The target is a DUF4279 domain-containing protein from Burkholderiaceae.

Target sequence: MGRLRKTMASIRIIGDDLHPDEITSLLRCTPTESQSKGDELVGKRDGRSRIAAFGRWSLKAPAQEPGNLDAQVAWLLTATTSDLDAWQSIAARYKVDLFCGLFMDQWNDGESISAASLLALGSRHIQLDLDIYGAAIGEPEGSSTISNVRL

Starting nanobody, numbered sequentially along the chain: QVQLQESGGGLVQAGGSLRLSCAASGRTSSLYIMGWFRQAPGKEREFVAAVLWSYPLTYYADSVKGRFTISRDNAKNTVFLQMNSLKPEDTAVYYCAGSSSRNEDDFFYDPDYWGKGTQVTVSS

Co-folded model of the target and the binder:
Amino acid sequence: MGRLRKTMASIRIIGDDLHPDEITSLLRCTPTESQSKGDELVGKRDGRSRIAAFGRWSLKAPAQEPGNLDAQVAWLLTATTSDLDAWQSIAARYKVDLFCGLFMDQWNDGESISAASLLALGSRHIQLDLDIYGAAIGEPEGSSTISNVRL
Amino acid sequence: QVQLQESGGGLVQAGGSLRLSCAASGRTSSLYIMGWFRQAPGKEREFVAAVLWSYPLTYYADSVKGRFTISRDNAKNTVFLQMNSLKPEDTAVYYCAGSSSRNEDDFFYDPDYWGKGTQVTVSS
């Protein structure tokens, strides 16, 4: 089994009335992206503003090309607190996940995540959410696989 | 493909209650989030409430929080909206919506699936 072309990984903490500053304080980590319900947001695809419908705190690891989820987990957990009680208190109130973009290069592809990484995620109550992108099948011209998922 | 069918709309006096249902059919195993939007005549469609399909996380517009409750029955592929303490400003066509994207922004911005809508009319 080969490596995926690319992996992206983010810790997300989501709740209707989540306040990102509380999460920043508990995790001792400034997020890559955050929003509170009611914030004005500018859409990345169309540039239009809209009002945030929910709260989110998100920390994005550097993308890995070729894929390497274990490296991304290590980066994320080093960047955030090792205080498991803090993680438990967050998970008791909010959805906590590792949001993984998995980018295939061919019709049959895969990636490994180590037992150590799974244990570290599990001990922090972090759910694994996989968003899997197949290899592009269609008209050629340039970056077929990447262009289908780079929005 | 997923098809959504609303039911339960109608006419009710202010202060009353209604319960809307939305049944999903087709490739329902792909659903991540379902919920409700509404559109009053001459106004833009607005978000009302949503729930994740496999996690007990709910979202509410501030205008309905405390009065409306969203719930789901995964065995029946159905989402419900219990609307209490109804006001004339709740009058609208209510649309069930859903998305398979695990990025919630996609649901709130551009849901994958829509129902045909059901009319709710609240008289004063």

All structures and binding effects described here are computed predictions, not measurements.

The first trial makes Leu57→Glu + Tyr109→Asp + Asp112→Arg, and the design ranks lower. In CDR2, Leu57 rests against the target's Ile14 and Lys95, whereas glutamate only grazes Lys95. In CDR3, Asp109 gains a salt bridge to target Arg50 but gives up the tyrosine's hydrogen bond to Asp46. Position 112 makes no lasting contact either way. The nanobody shifts and its Leu52 and Tyr55 leave Lys95, so the new charge pair may not repay the lost packing.

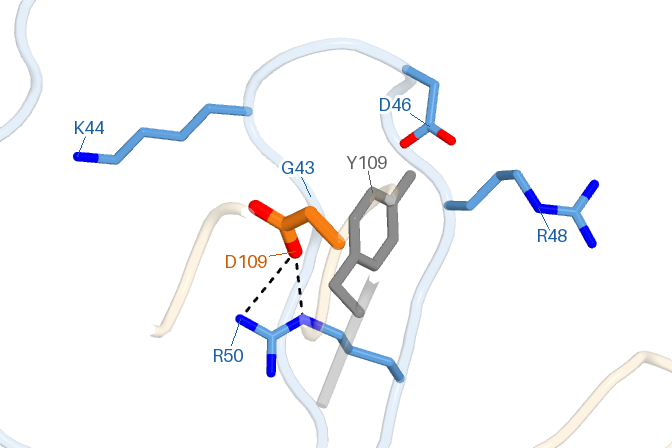
Tyr109→Asp near target Asp46 and Arg50, with the old side chain gray, the new one orange and target residues blue. Dashes in these pictures mark polar contacts in a single prediction; the description keeps to bonds found in a majority of the models.

Tyr32→Thr + Tyr59→His + Tyr109→Phe also ranks below the start. His59 in CDR2 hydrogen-bonds to target Asp16 and stays against Phe54, but loses the tyrosine's contact with Ile14. Phe109 still lies on target Arg50 but has no hydroxyl to offer Asp46, and Thr32 in CDR1 loses what was only a light touch. The binder's Lys65 also drops its salt bridge to Asp16. Any of these losses could contribute.

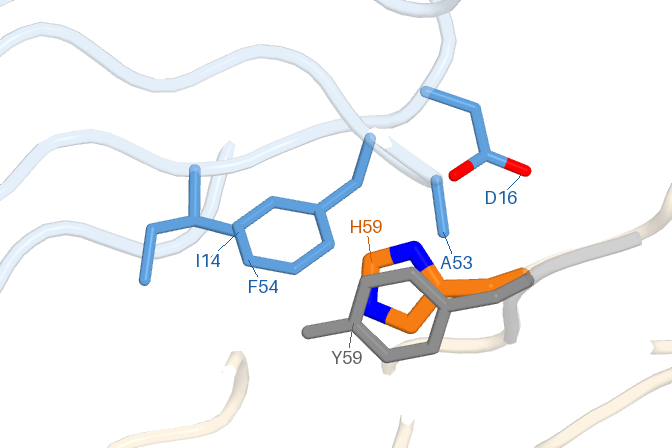
Tyr59→His beside target Ile14, Asp16 and Phe54.

With Tyr55→Thr alone, the design ranks far lower. The CDR2 tyrosine packs against target Lys95, whose long hydrocarbon stem makes a good partner for nonpolar groups. With threonine, the nanobody has no reliably predicted placement. A small, polar side chain may cover that stem poorly, though there are no new contacts to check this against.

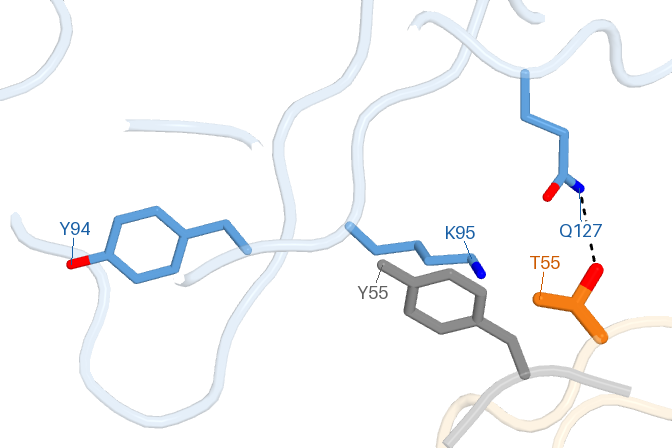
Tyr55→Thr near target Tyr94, Lys95 and Gln127.

Leu57→Ile + Asn103→Glu ranks far lower, again with no dependable model of the complex. Leu57 had packed on the target's Ile14 and Lys95, while Asn103 in CDR3 only brushed Arg12, Arg56 and Phe99. Isoleucine branches closer to the backbone than leucine, and glutamate adds a negative charge, but their effects cannot be separated here.

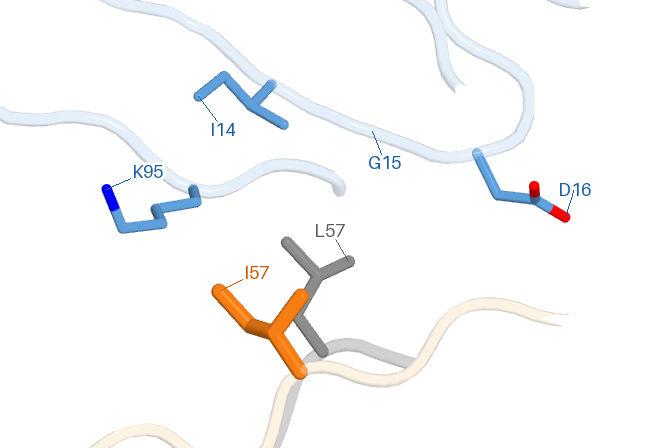
Leu57→Ile beside target Ile14, Asp16 and Lys95.

The next trial, Tyr59→Phe, ranks higher and becomes the best design so far. Without its hydroxyl, the ring keeps its contacts with target Ile14 and Phe54 and also settles against Asp16. Elsewhere, the binder's Tyr109 gains a hydrogen bond to the backbone of Ile51. A plain aromatic ring probably fits this partly hydrophobic patch more closely, with no polar tip to accommodate.

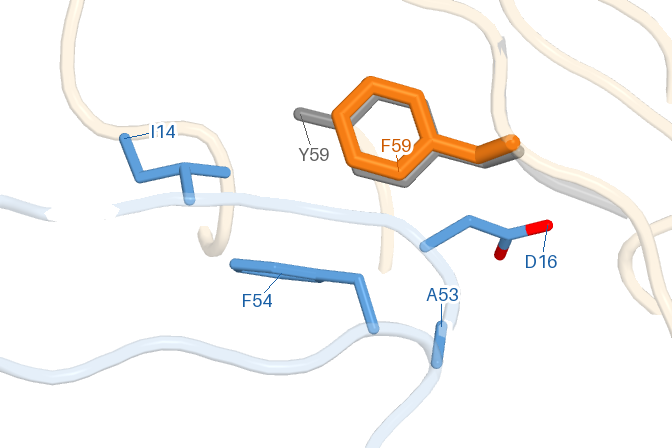
Tyr59→Phe among target Ile14, Asp16 and Phe54.

On that new base, Leu57→Ile + Phe59→Tyr + Tyr109→Phe ranks far lower, and the predicted placement becomes uncertain. The trial undoes the favorable change at 59, removes the hydroxyl at 109, where tyrosine had bonded to target Ile51, and reshapes the side chain beside Ile14 and Lys95. Both designs with Ile57 have now lost a clear binding position, though neither tests it alone.

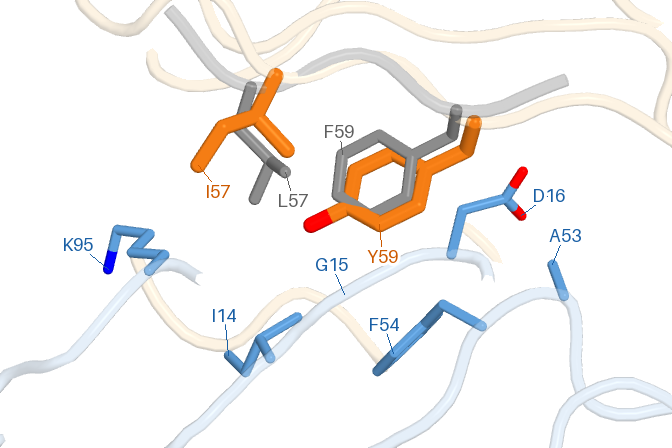
Phe59→Tyr and Leu57→Ile near target Ile14, Asp16, Phe54 and Lys95.

Tyr32→Glu + Leu52→Asp + Arg102→Tyr falls far lower in the ranking. Asp52 in CDR2 replaces packing on target Lys95 with a salt bridge, and the binder's Glu104 pairs with that lysine too. Tyr102 in CDR3 keeps the backbone hydrogen bond to Arg12 and the packing on Phe99, while Glu32 finds no stable partner. The contacts do not readily explain so large a drop. One possibility is that the binder becomes too acidic near the target's Asp129 and Asp131.

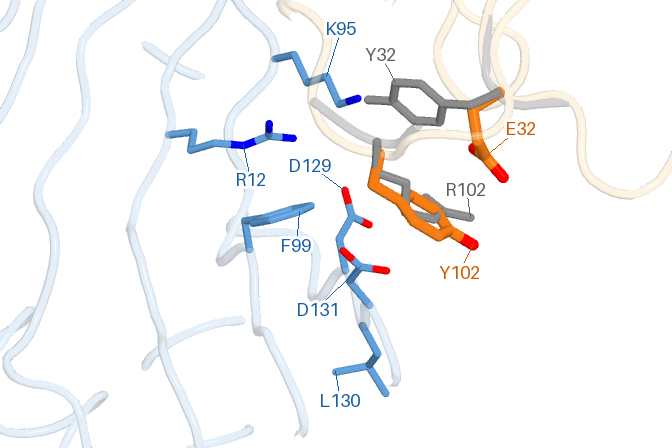
Arg102→Tyr and Tyr32→Glu near target Arg12, Lys95, Phe99, Asp129 and Asp131.

Glu104→Ile, made by itself, ranks far lower and leaves no trustworthy placement. This CDR3 glutamate forms a salt bridge with target Arg12 and lies against Phe54. Isoleucine could supply nonpolar surface but cannot answer the arginine's charge, which suggests that the position needs an acid.

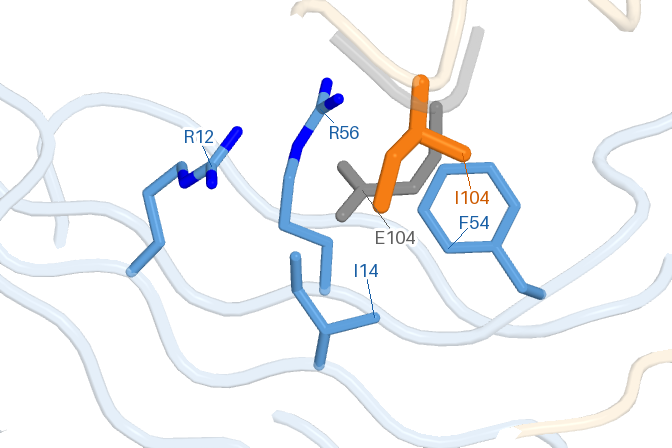
Glu104→Ile among target Arg12, Ile14, Phe54 and Arg56.

Leu57→Val + Asn103→Arg + Glu104→Asp ranks higher, and these changes are carried forward. Val57 trades target Ile14 for Tyr94 while staying on Lys95. Arg103 packs against Phe99, which asparagine had scarcely reached. Asp104 keeps the negative charge on a shorter side chain, forming a salt bridge with Arg56 and nestling against Ile14 and Phe54. The binder's Phe59 also gains contact with Gly15, and its Arg102 with Asp129. The fit appears closer across both loops, but the credit belongs to the set.

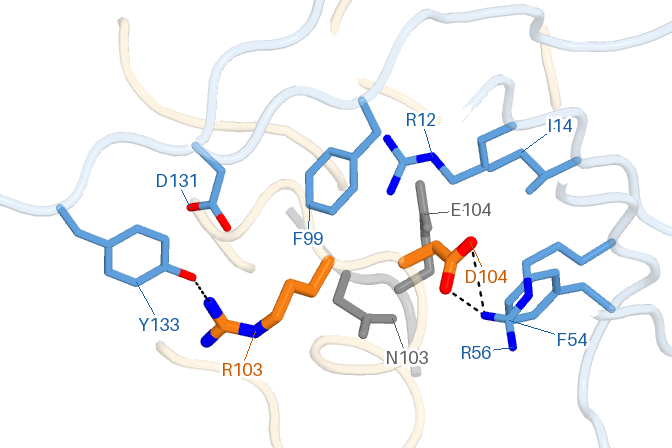
Glu104→Asp and Asn103→Arg near target Arg12, Phe54, Arg56, Phe99 and Asp131.

Next comes Arg102→Ser, which ranks far lower. The hydrogen bond to target Arg12 survives, as it runs through the backbone, but serine is too short to pack on Phe99 and Asp129. The binder's Val57 also loses Tyr94. As the only change made, it shows that the arginine side chain matters, probably for its reach and its positive charge beside an acidic residue.

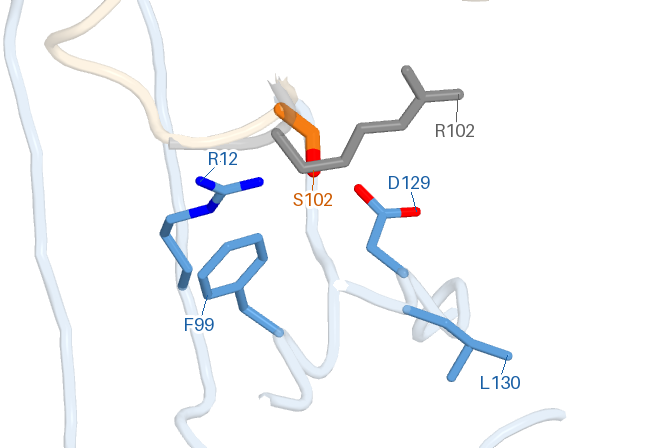
Arg102→Ser near target Arg12, Phe99 and Asp129.

Ile33→Leu + Tyr55→Val ranks higher and is now the best design so far. Position 33 in CDR1 has no persistent target contact before or after, and Val55 packs on Lys95 as tyrosine did. The gains appear nearby: the binder's Tyr32 hydrogen-bonds to Arg12 and Lys95, and its Ser54 to Gln127. Either change might let the loops settle differently. Valine is about the size of the threonine tried earlier, so nonpolar character may matter more than bulk at 55, although the surrounding sequence now differs too.

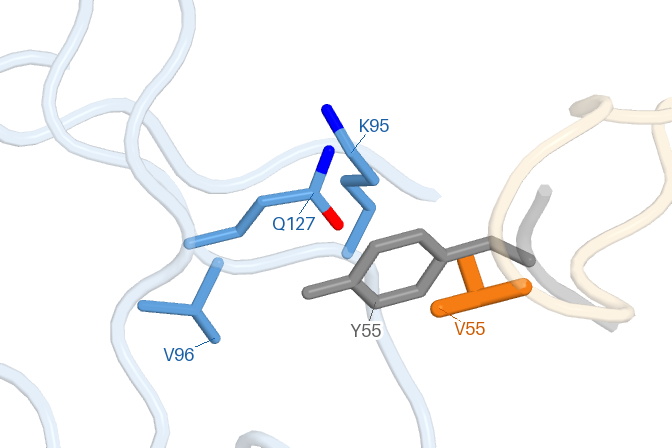
Tyr55→Val beside target Lys95 and Gln127.

Phe59→Tyr restores the original residue, and the design ranks far lower. Tyrosine holds on to target Ile14 and Phe54 but loses Gly15 and Asp16. The disturbance spreads along CDR2, with the binder's Ser54 parting from Gln127, Val55 from Lys95 and Val57 from Tyr94. Phenylalanine has now outranked tyrosine in two backgrounds, supporting the idea that the hydroxyl keeps the ring from seating fully.

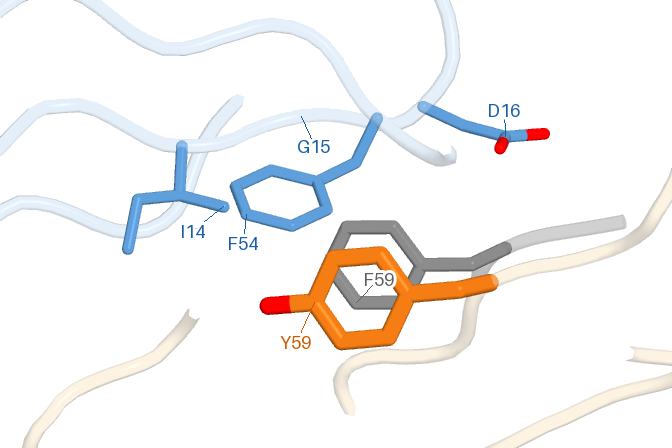
Phe59→Tyr beside target Ile14, Gly15, Asp16 and Phe54.

The pair Ser54→Val + Phe108→Val ranks far lower. Valine at binder position 54 cannot make the serine's hydrogen bond to target Gln127. In CDR3, Phe108 spans the target's Ala53 and Phe54, while valine reaches only Ala53. A polar contact and an aromatic one vanish together, so their shares of the drop are unknown.

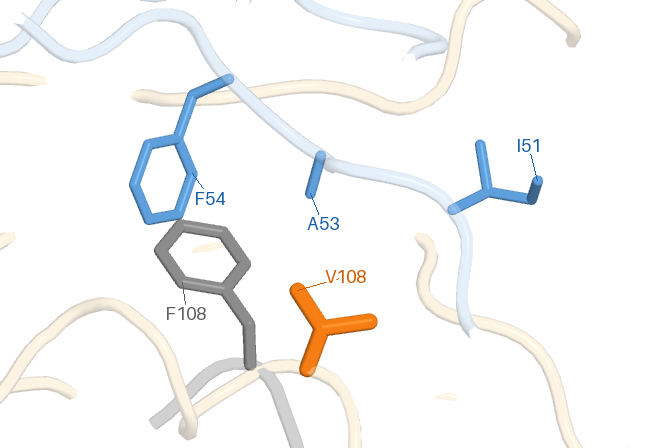
Phe108→Val near target Ile51, Ala53 and Phe54.

Ser54→Asn + Asp106→Gly lands lower than the best design so far. Asparagine is polar, yet it only skims target Lys95 and Gln127 and loses the hydrogen bond. Position 106 has no regular partner, but glycine may loosen CDR3, whose contacts rearrange. The binder's Ser101 and the backbone of Arg102 gain hydrogen bonds to Asp131, while Arg103 loses one to Tyr133 and Asp105 loses its salt bridge to Arg56.

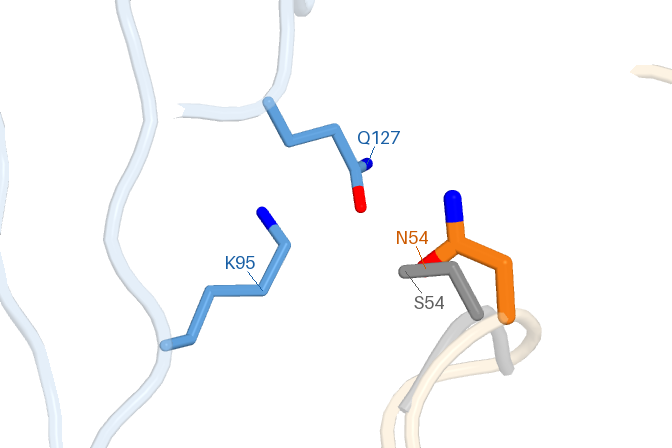
Ser54→Asn near target Lys95 and Gln127.

Val57→Asn + Thr58→Gly + Asp110→Thr ranks far lower. Asn57 abandons the packing on target Tyr94 and Lys95 for a faint contact with Arg93, consistent with a polar group suiting this spot poorly. Position 58 remains at the fringe of Asp16, and 110 stays unengaged. The binder gains polar contacts with target Asp129 but loses others with Arg12, Arg56 and Ile51, so the effects extend well beyond the changed residues.

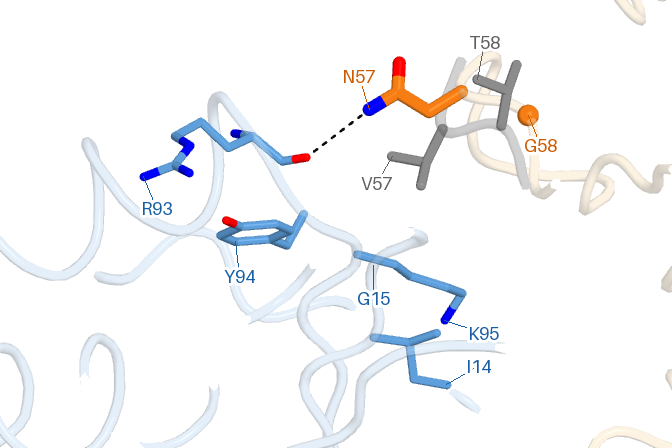
Val57→Asn and Thr58→Gly near target Arg93, Tyr94 and Lys95.

With Asp106→Met + Phe108→Leu + Tyr109→Asn, the ranking is far lower. Leu108 keeps target Phe54 but loses Ala53. Asn109 hardly reaches Arg50 and lacks the hydrogen bond to Ile51, and Met106 finds no partner. The binder's Phe107 picks up Ile14, but its Asp105 lets go of Arg56. The broad rings at 108 and 109 probably cover this stretch of the target in a way that smaller side chains cannot.

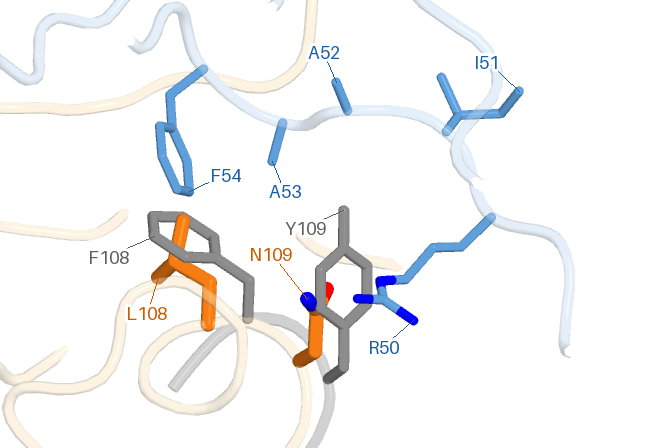
Tyr109→Asn and Phe108→Leu along target Arg50, Ile51, Ala53 and Phe54.

Val57→Ile + Arg102→Phe + Arg103→Lys ranks far lower as well. Ile57 preserves the packing on target Tyr94 and Lys95, and Lys103 preserves the salt bridge to Asp131 and the hydrogen bond to Tyr133 that Arg103 makes in the best design so far. Phe102 keeps the backbone bond to Arg12 but loses Phe99 and Asp129. That makes 102 the likeliest cause, as the serine result also suggests, although no design containing Ile57 has fared well either.

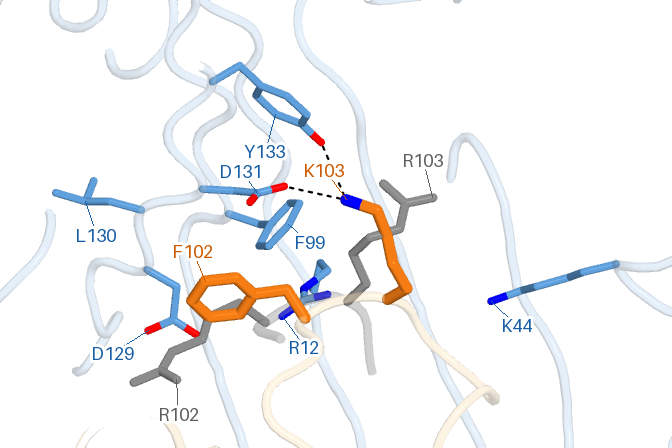
Arg102→Phe and Arg103→Lys near target Arg12, Phe99, Asp129, Asp131 and Tyr133.

The best design overall carries Ile33→Leu + Tyr55→Val + Leu57→Val + Tyr59→Phe + Asn103→Arg + Glu104→Asp. It ranks far higher than the start, and its interface is predicted with confidence.

Its sequence is: QVQLQESGGGLVQAGGSLRLSCAASGRTSSLYLMGWFRQAPGKEREFVAAVLWSVPVTFYADSVKGRFTISRDNAKNTVFLQMNSLKPEDTAVYYCAGSSSRRDDDFFYDPDYWGKGTQVTVSS

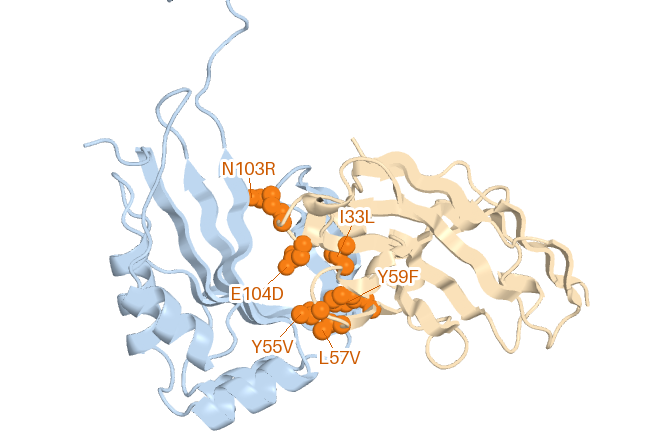
The whole final complex, with the target pale blue, the binder pale orange and side chains that differ from the start as orange spheres.

Against this target, the predictions favor a largely nonpolar CDR2. Phenylalanine at 59 covers the target's Ile14, Gly15, Asp16 and Phe54, while the binder's Leu52, Val55 and Val57 gather around Lys95. Hydrogen bonds edge that patch, from binder Ser54 to Gln127 and from Tyr32 to Arg12 and Lys95. In the framework, Asp62 and Lys65 pair with target Lys37 and Asp16, though neither position was varied.

In CDR3, the predictions favor matched charges followed by aromatic rings. Arginines at 102 and 103 face the target's Phe99, Asp129, Asp131 and Tyr133. An acid at 104 meets Arg12 and Arg56, with the binder's Asp105 also engaging Arg56. Binder Phe108 and Tyr109 then cover the target's stretch from Arg50 to Phe54.

The clearest things to avoid, each tested alone, are tyrosine at 59, threonine at 55, serine at 102 and isoleucine at 104. Polar residues or isoleucine at 57, replacements for Ser54 and smaller residues at 108 or 109 also rank lower, but only ever in combination. Designs that add a salt bridge while giving up packing rank lower too, so the predictions favor charge pairs that leave the nonpolar contacts intact.